# Fitting a nanobody to an anti-anti-sigma factor

How can one binder satisfy both oily and charged groups on a largely helical surface? The target, an anti-anti-sigma regulatory factor from Acidobacteriota, places leucines and a tyrosine among acidic, basic and amide side chains. Covering the hydrophobic groups must be balanced against leaving polar ones without partners.

Every structure and effect here is computed, and none has been confirmed by experiment.

Target sequence: MERLPSGGRQEPPGMTEAAVVYAGNYLNRLSGERIERECRLRLEAGCRTLIVNFRDTELVNSIGISILLGIIDIAQQYNASVTFAEVNAQTAALFEMLGLTRYVSLVQGESATNGPRPIWPMDC

Starting nanobody: DVQLQASGGGSVQAGGSLRLSCVASQNLSNLPLVGWYRQVPGSQRERVALIGDEITLYAGSVEGRFTISRDNAKNSIYLQMNNLKPEDSAVYYCRASDSNAYWGQGTQVTVSS

The two are predicted to dock like this:
């Protein structure tokens, strides 16, 4: 059920809103499931632009990476876009080798200390 | 518009095997993320398996028993189900996506003890 409650005014199409979800230090089964749950809640609330931010992510494992595929899957069910942001060079190379960049926009972080974060006009 | 037709369901005793097939009406190579979900009456659909280019994801309850595969030349998605258990009984739906999500009509799997 993707419909918002009727009886109120909705934002016009074209407003830019984004949900930023942080992956944390270690991407594994536990953190992957947390991230997926948070993404799902934001999508259910109407958000259609997701940013998973890897700024603090130092380690990844295969189960955590597989859950990222699940996040992409649910976002597509809601016709939402997903960006993996601030991904360090090592993790970005791994995501590219595994084919994840075919499914999402990937914004690589410069040595994990890239400049100021992009400012979104509205948080979902 | 993409149509997905699932088949291969049926009744089998516990420990048996089934192979589900799903045929897409359009070129599956343009639908990079595909998978299988299942639903028992009264519950939400649950993800069973997904496959992209290099990565697969399985529900924990089916890992080691089920294998998802795709054949883009035949526009087909498959789910090989081995060591079936009564709790695997459900309607199985294939899905595929580009920027939109597409669902098959489902095929019933019934596993008896």
């Amino acid at each position: 059920m993707e419909r918002l409650p009727s009886g109120g005014r909705q934002e016009p199409p074209g407003m830019t809103e984004a949900a930023v979800v942080y992956a944390g230090n270690y991407l594994n089964r536990l953190s992957g499931e947390r991230i997926e749950r948070e993404c799902r809640l934001r999508l259910e609330a109407g958000c259609r632009t997701l940013i998973v931010n890897f700024r603090d992510t130092e380690l990844v494992n295969s189960i955590g990476i597989s859950i990222l595929l699940g996040i992409i899957d649910i976002a597509q069910q809601y016709n939402a876009s997903v960006t993996f942001a601030e991904v360090n060079a090592q993790t970005a190379a791994l995501f590219e080798m595994l084919g994840l960049t075919r499914y999402v926009s990937l914004v690589q972080g410069e040595s994990a200390t890239n400049g100021p974060r992009p400012i979104w006009p509205m948080d979902c | 518009d993409v149509q997905l037709q699932a088949s291969g369901g049926g009744s089998v005793q516990a420990g048996g095997s089934l192979r589900l097939s799903c045929v897409a009406s359009q070129n599956l190579s343009n639908l990079p993320l595909v998978g299988w979900y299942r639903q028992v009456p009264g519950s939400q659909r649950e993800r069973v398996a997904l496959i992209g280019d290099e990565i697969t994801l399985y529900a924990g309850s089916v890992e080691g028993r089920f294998t998802i595969s795709r054949d883009n030349a035949k526009n087909s998605i498959y789910l090989q189900m081995n060591n079936l258990k009564p709790e695997d009984s459900a309607v199985y739906y294939c899905r595929a996506s580009d920027s939109n999500a597409y669902w098959g009509q489902g095929t019933q799997v019934t596993v008896s003890s």

Numbering is sequential along each chain and follows no antibody scheme. All mutations are in the binder, and each mutant is built on and compared with the best design so far.

## 1. L33F

Problem: What does an aromatic ring do in CDR1, with L33F?

Solution: Predicted affinity decreases sharply. The original leucine packs against target L69, D73 and Y103, whereas the mutant has no reliable pose. The rigid ring may fit this space poorly.

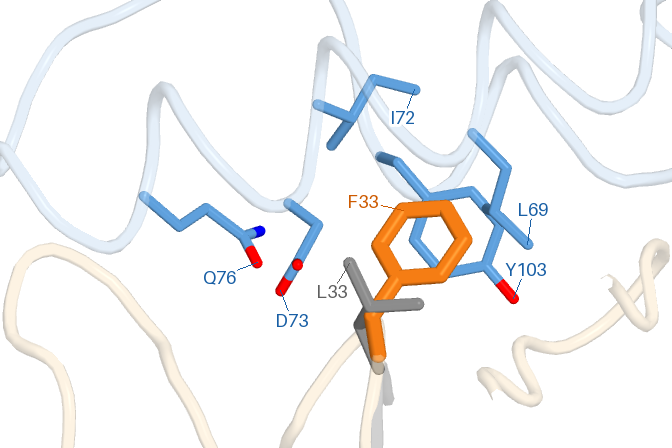
L33F overlaid on the earlier pose near target L69, D73 and Y103, with the old side chain gray, the new one orange and target residues blue. Each close-up shows one of several predicted models, with close polar atoms joined by dashes; the text follows the consensus of the predictions, so the two can differ.

## 2. L50Y

Problem: How does L50Y, in CDR2, fare?

Solution: It is predicted to impair binding severely. L50 rests against target L69 and D73, and with tyrosine the docking becomes uncertain. Leucine's particular shape may matter here.

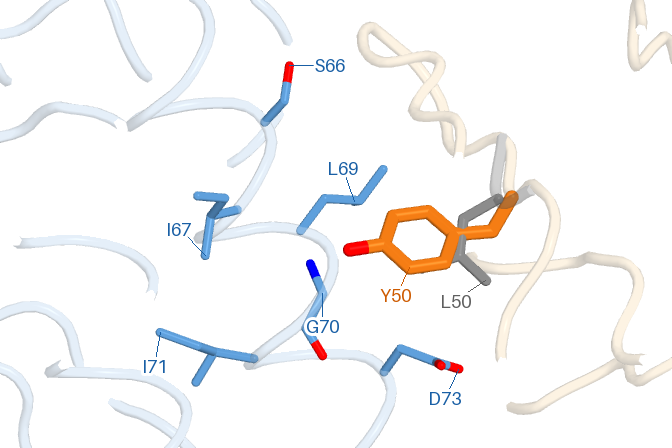
L50Y overlaid on the earlier pose near target L69, G70 and D73.

## 3. E54D

Problem: E54D shortens a CDR2 side chain but keeps its charge. Does that matter?

Solution: The predicted effect is strongly negative. E54 packs on target L98, a contact that aspartate may be too short to make, though the mutant offers no dependable pose to check.

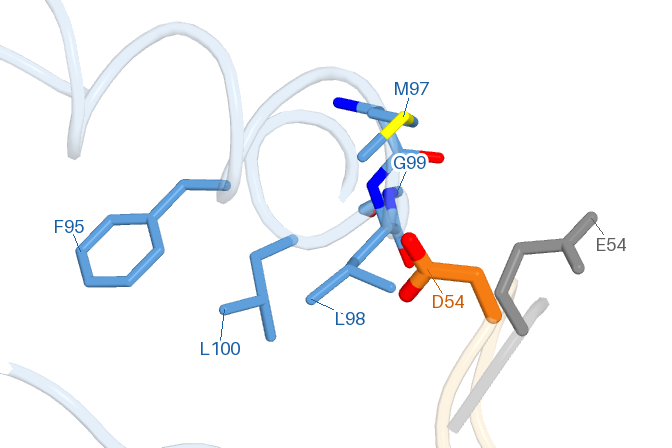
E54D overlaid on the earlier pose near target M97, L98 and G99.

## 4. S99W

Problem: What follows from adding bulk to CDR3 with S99W?

Solution: Predicted affinity decreases. S99 has no consistent target contact, and the mutant cannot be placed with confidence, so contacts do not explain the loss.

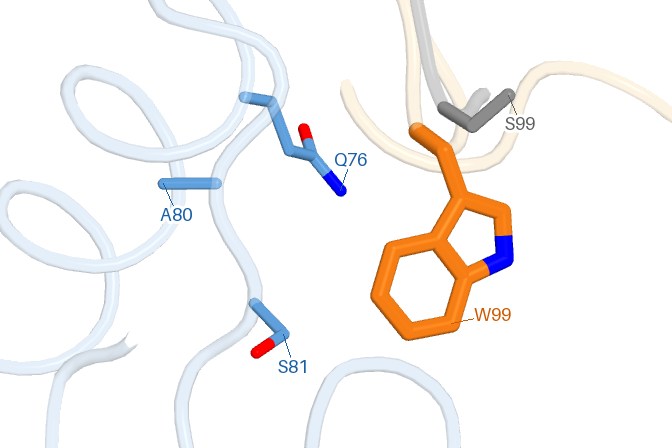
S99W overlaid on the earlier pose near target Q76, A80 and S81.

## 5. G52N

Problem: What happens when G52N gives a CDR2 glycine an amide side chain?

Solution: The predicted effect is negative. Glycine only grazes target L69 and Y103, and the mutant's pose is uncertain. An amide may lose water here without finding hydrogen-bond partners.

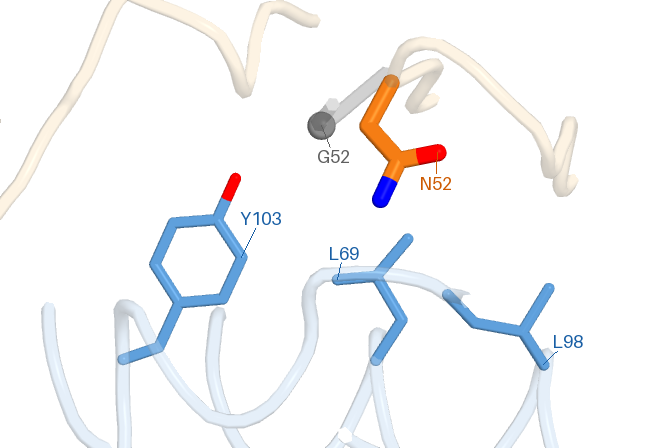
G52N near target L69, L98 and Y103.

## 6. D98G

Problem: D98G removes a charged side chain from CDR3. What is the result?

Solution: Predicted affinity increases, and D98G is carried forward. The backbone hydrogen bond to target Q76 fades to a light touch, but binder R47 gains a salt bridge to target D73, and binder D53 packs on target G99. A more flexible, less acidic loop may let the binder settle better.

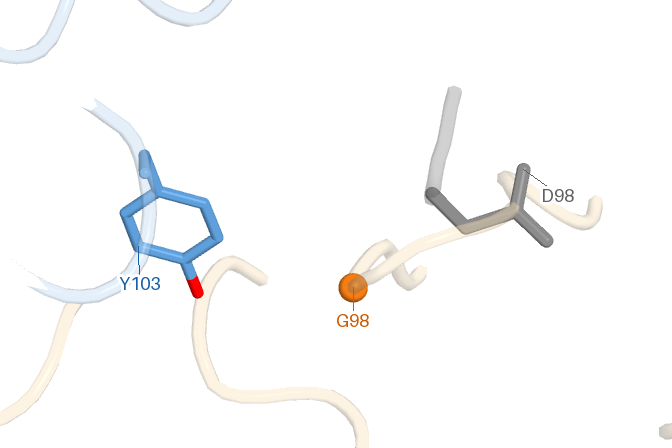
D98G near target Y103.

## 7. G52L

Problem: How does a hydrophobic side chain in CDR2, G52L, compare with glycine?

Solution: It is predicted to improve binding greatly and joins D98G in the best design so far. Leucine packs on target L69, which glycine only brushed. Binder R95 and S97 gain hydrogen bonds to target Q76 and Y103, respectively, although CDR1 loses contacts with target R102 and Y103. Given the earlier asparagine result, this space seems to reward nonpolar filling.

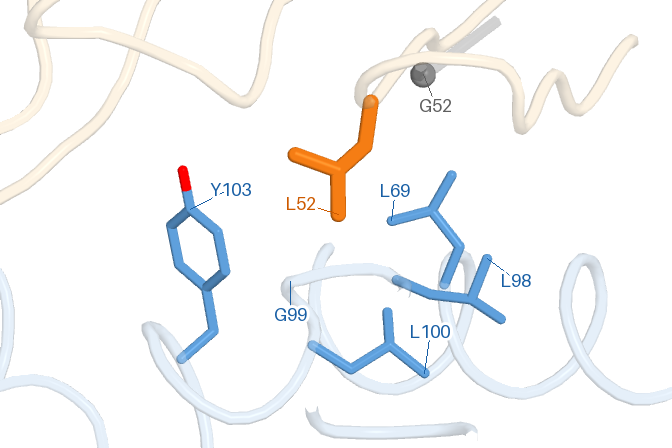
G52L near target L69, L100 and Y103.

## 8. T56I+L57Y

Problem: What do two neighbouring CDR2 mutations, T56I+L57Y, do together?

Solution: Predicted affinity decreases steeply. Position 56 loses its backbone hydrogen bond to target S66, while Y57 packs on that serine as leucine did. The pose shifts, and binder R47 and R95 lose their bonds to target D73 and Q76. This pair alone cannot show which mutation is responsible.

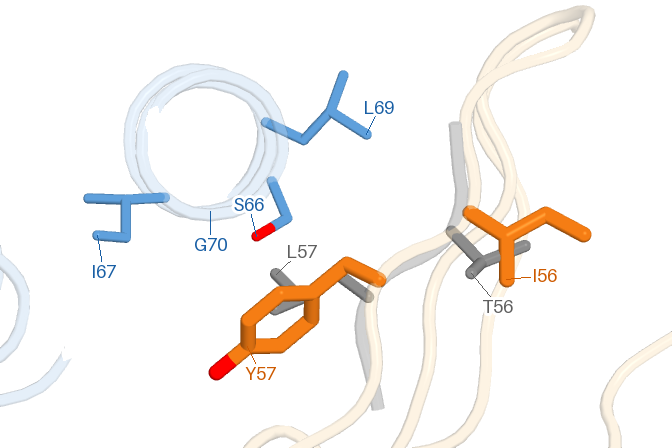
T56I+L57Y near target S66, I67 and L69.

## 9. G98N+S99Y

Problem: How does CDR3 respond to G98N+S99Y?

Solution: The predicted effect is strongly negative. Both original residues touch the target only lightly. N98 makes a backbone hydrogen bond to target Q76, Y99 skims target Q76, R102 and Y103, and binder R95 gains a salt bridge to target D73. These added contacts leave the loss unexplained.

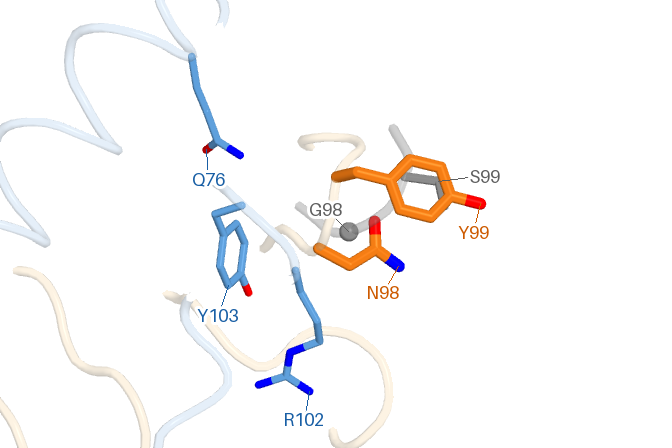
G98N+S99Y near target Q76, R102 and Y103.

## 10. L57Y

Problem: What does L57Y do by itself?

Solution: It is predicted to impair binding greatly. Leucine's packing on target S66 dwindles to a graze, and binder R95 loses its hydrogen bond to target Q76, despite some new packing elsewhere. The ring probably sits poorly against this helix, and could account for the loss in mutant 8.

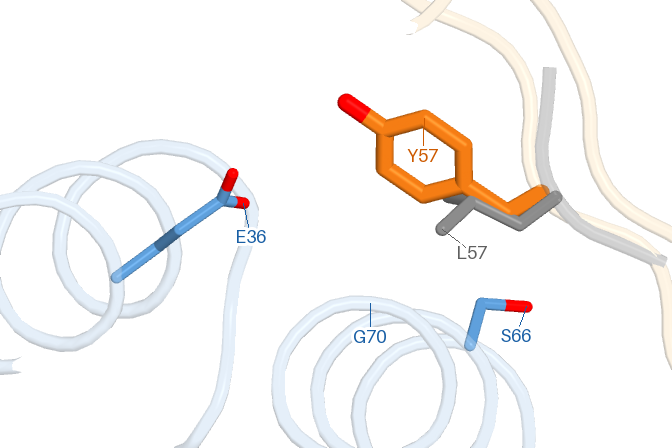
L57Y near target E36, S66 and G70.

## 11. T56I

Problem: And what does T56I do by itself?

Solution: Predicted affinity is essentially unchanged, and the mutation is not kept. The hydrogen bond to target S66 survives, plausibly because it uses the binder's backbone. New contacts with target G70, Q77 and L100 elsewhere bring no net gain.

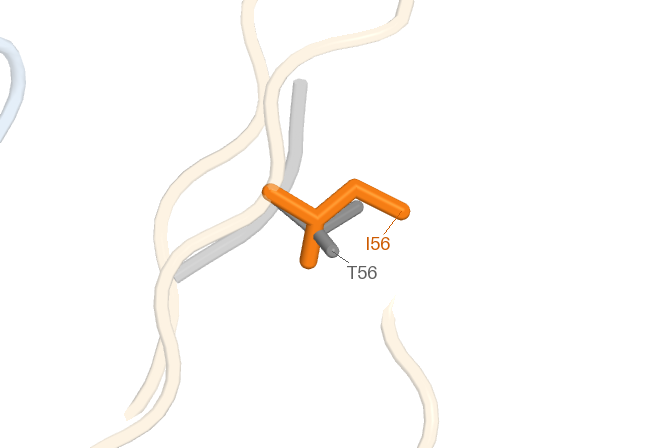
T56I, with no target residue close enough to be drawn.

## 12. L50I+R95T

Problem: L50I+R95T pairs a leucine isomer in CDR2 with a lost charge in CDR3. What results?

Solution: Predicted affinity decreases sharply, and no reliable pose emerges. L50 packs on target L69 and D73, while R95 forms a salt bridge with target E2 and a hydrogen bond with target Q76. Altered branching, threonine's short reach or both could be responsible.

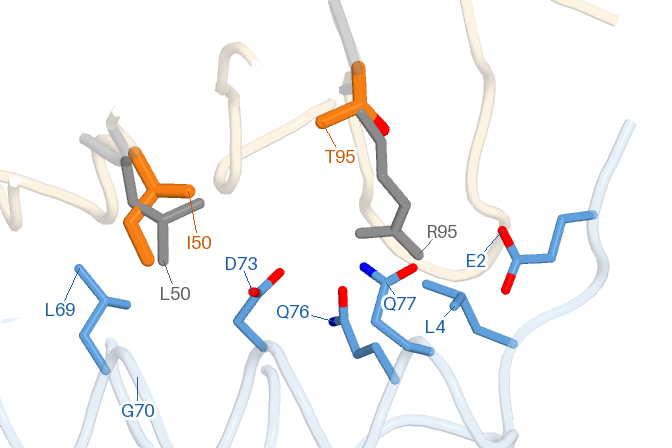
L50I+R95T overlaid on the earlier pose near target E2, L69, D73 and Q76.

## 13. L33Y+L50Q

Problem: What if two CDR leucines become more polar, as in L33Y+L50Q?

Solution: The predicted effect is severely negative, with uncertain docking. The original L33 packs on target Y103 and bonds to it through the backbone, and L50 covers target L69 and D73. Either replacement might disturb this packing.

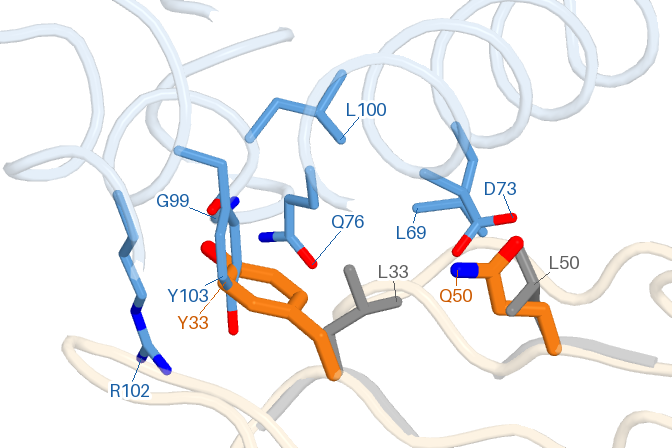
L33Y+L50Q overlaid on the earlier pose near target L69, D73 and Y103.

## 14. L50N

Problem: L50N roughly preserves size while changing polarity. What is the effect?

Solution: Predicted affinity again decreases heavily, with no dependable pose. Asparagine could in principle bond to target D73, but is a poor substitute for leucine against target L69. Alongside L50Y, this suggests a need for both aliphatic character and the right shape.

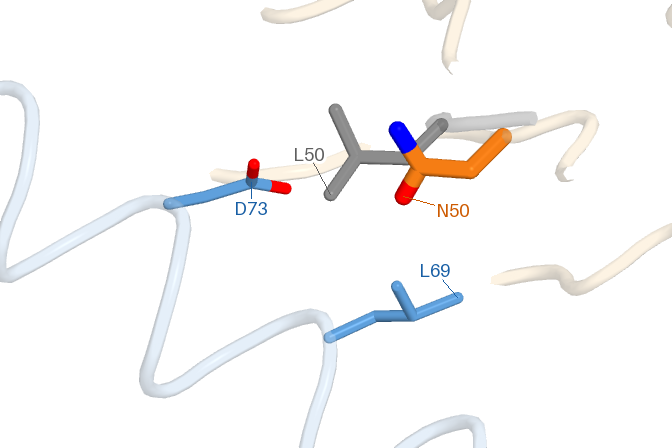
L50N near target L69 and D73.

## 15. T56I+A101I

Problem: What happens when T56I+A101I places isoleucines in CDR2 and CDR3?

Solution: The pair is predicted to improve binding, and both are carried forward. I56 now only brushes target S66. Position 101 trades a backbone hydrogen bond with target E2 and packing on target L4 for light contact with target Q76 and Q77. Binder P32 regains packing on target Y103. Since T56I alone is neutral, the gain probably comes from A101I or the combination, though the contacts give no clear cause.

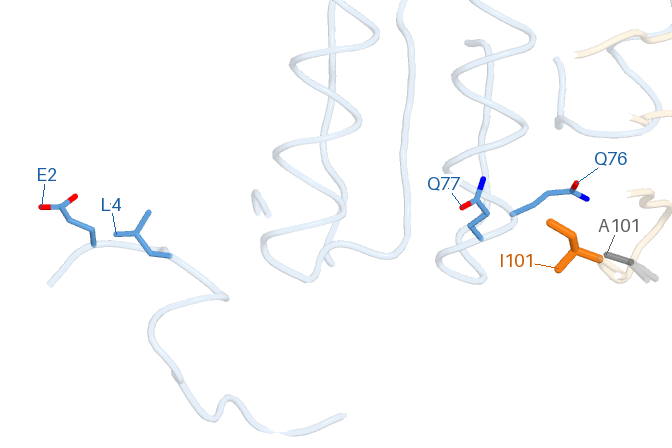
A101I near target E2, L4, Q76 and Q77.

## 16. S97F

Problem: How does S97F, exchanging a CDR3 hydroxyl for a ring, fare?

Solution: The predicted effect is negative. Phenylalanine packs on target D73, Q76 and Y103, but serine's hydrogen bonds to the latter two disappear. Binder Y37, R47 and L52 also lose contacts. The added packing apparently cannot repay these losses.

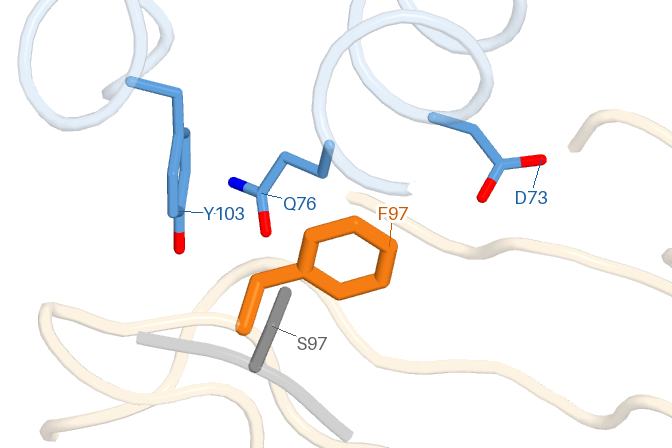
S97F near target D73, Q76 and Y103.

## 17. L33F+L52M

Problem: What if L33F+L52M changes two leucines but keeps both positions hydrophobic?

Solution: Predicted affinity decreases greatly. M52 retains leucine's packing on target L69, L100 and Y103. F33, however, gives up target L69 and Y103 for D73, and binder L50 also loses target L69. L33F is the likelier cause, given mutant 1, but L52M is never tested alone.

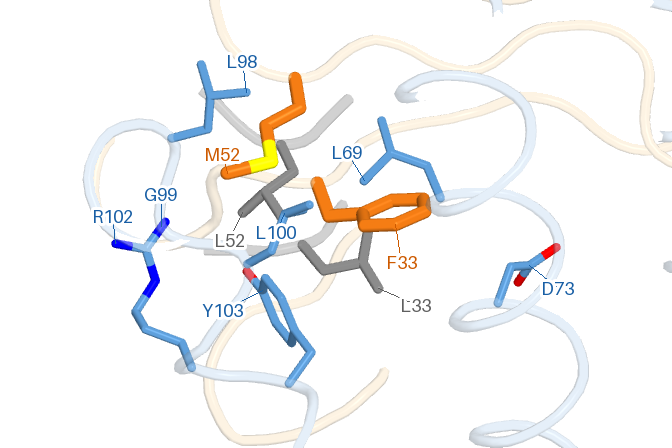
L33F+L52M near target L69, D73, L100 and Y103.

## What the predictions favor

The best design overall is mutant 15, carrying G52L+T56I+D98G+A101I. Its modelled interface is confident, and its predicted binding is far better than the start's.

Final nanobody: DVQLQASGGGSVQAGGSLRLSCVASQNLSNLPLVGWYRQVPGSQRERVALILDEIILYAGSVEGRFTISRDNAKNSIYLQMNNLKPEDSAVYYCRASGSNIYWGQGTQVTVSS

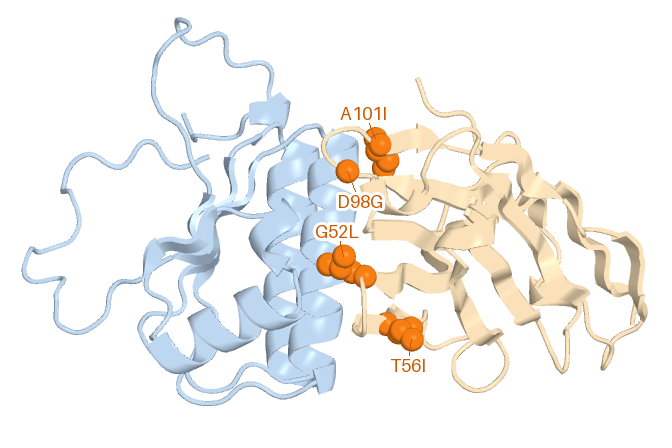
The final complex, with the target pale blue, the binder pale orange and side chains that differ from the start as orange spheres.

The predictions favor an aliphatic core around target L69, supplied by binder L33, L50, L52 and I55 and extending to target L98, L100 and Y103. Leucine at 52 brings the largest gain. Binder L57 covers target S66 and I67, while binder P32 rests on target R102 and Y103.

Around this core, the models favor matched polar partners. Target D73 takes salt bridges from binder R47 and R95 and a hydrogen bond from binder Y37. R47 also pairs with target E36, and binder D53 with target R102. Target Q76 bonds to binder R95, S97 and the backbone of G98, while target Q77 meets binder Y37 and W103.

The predictions also favor glutamate over aspartate at binder position 54, glycine at 98 and isoleucine at 101, the last tested only with T56I. They argue against aromatic rings at binder positions 33, 50, 57, 97 and 99, and against asparagine at 50 or 52.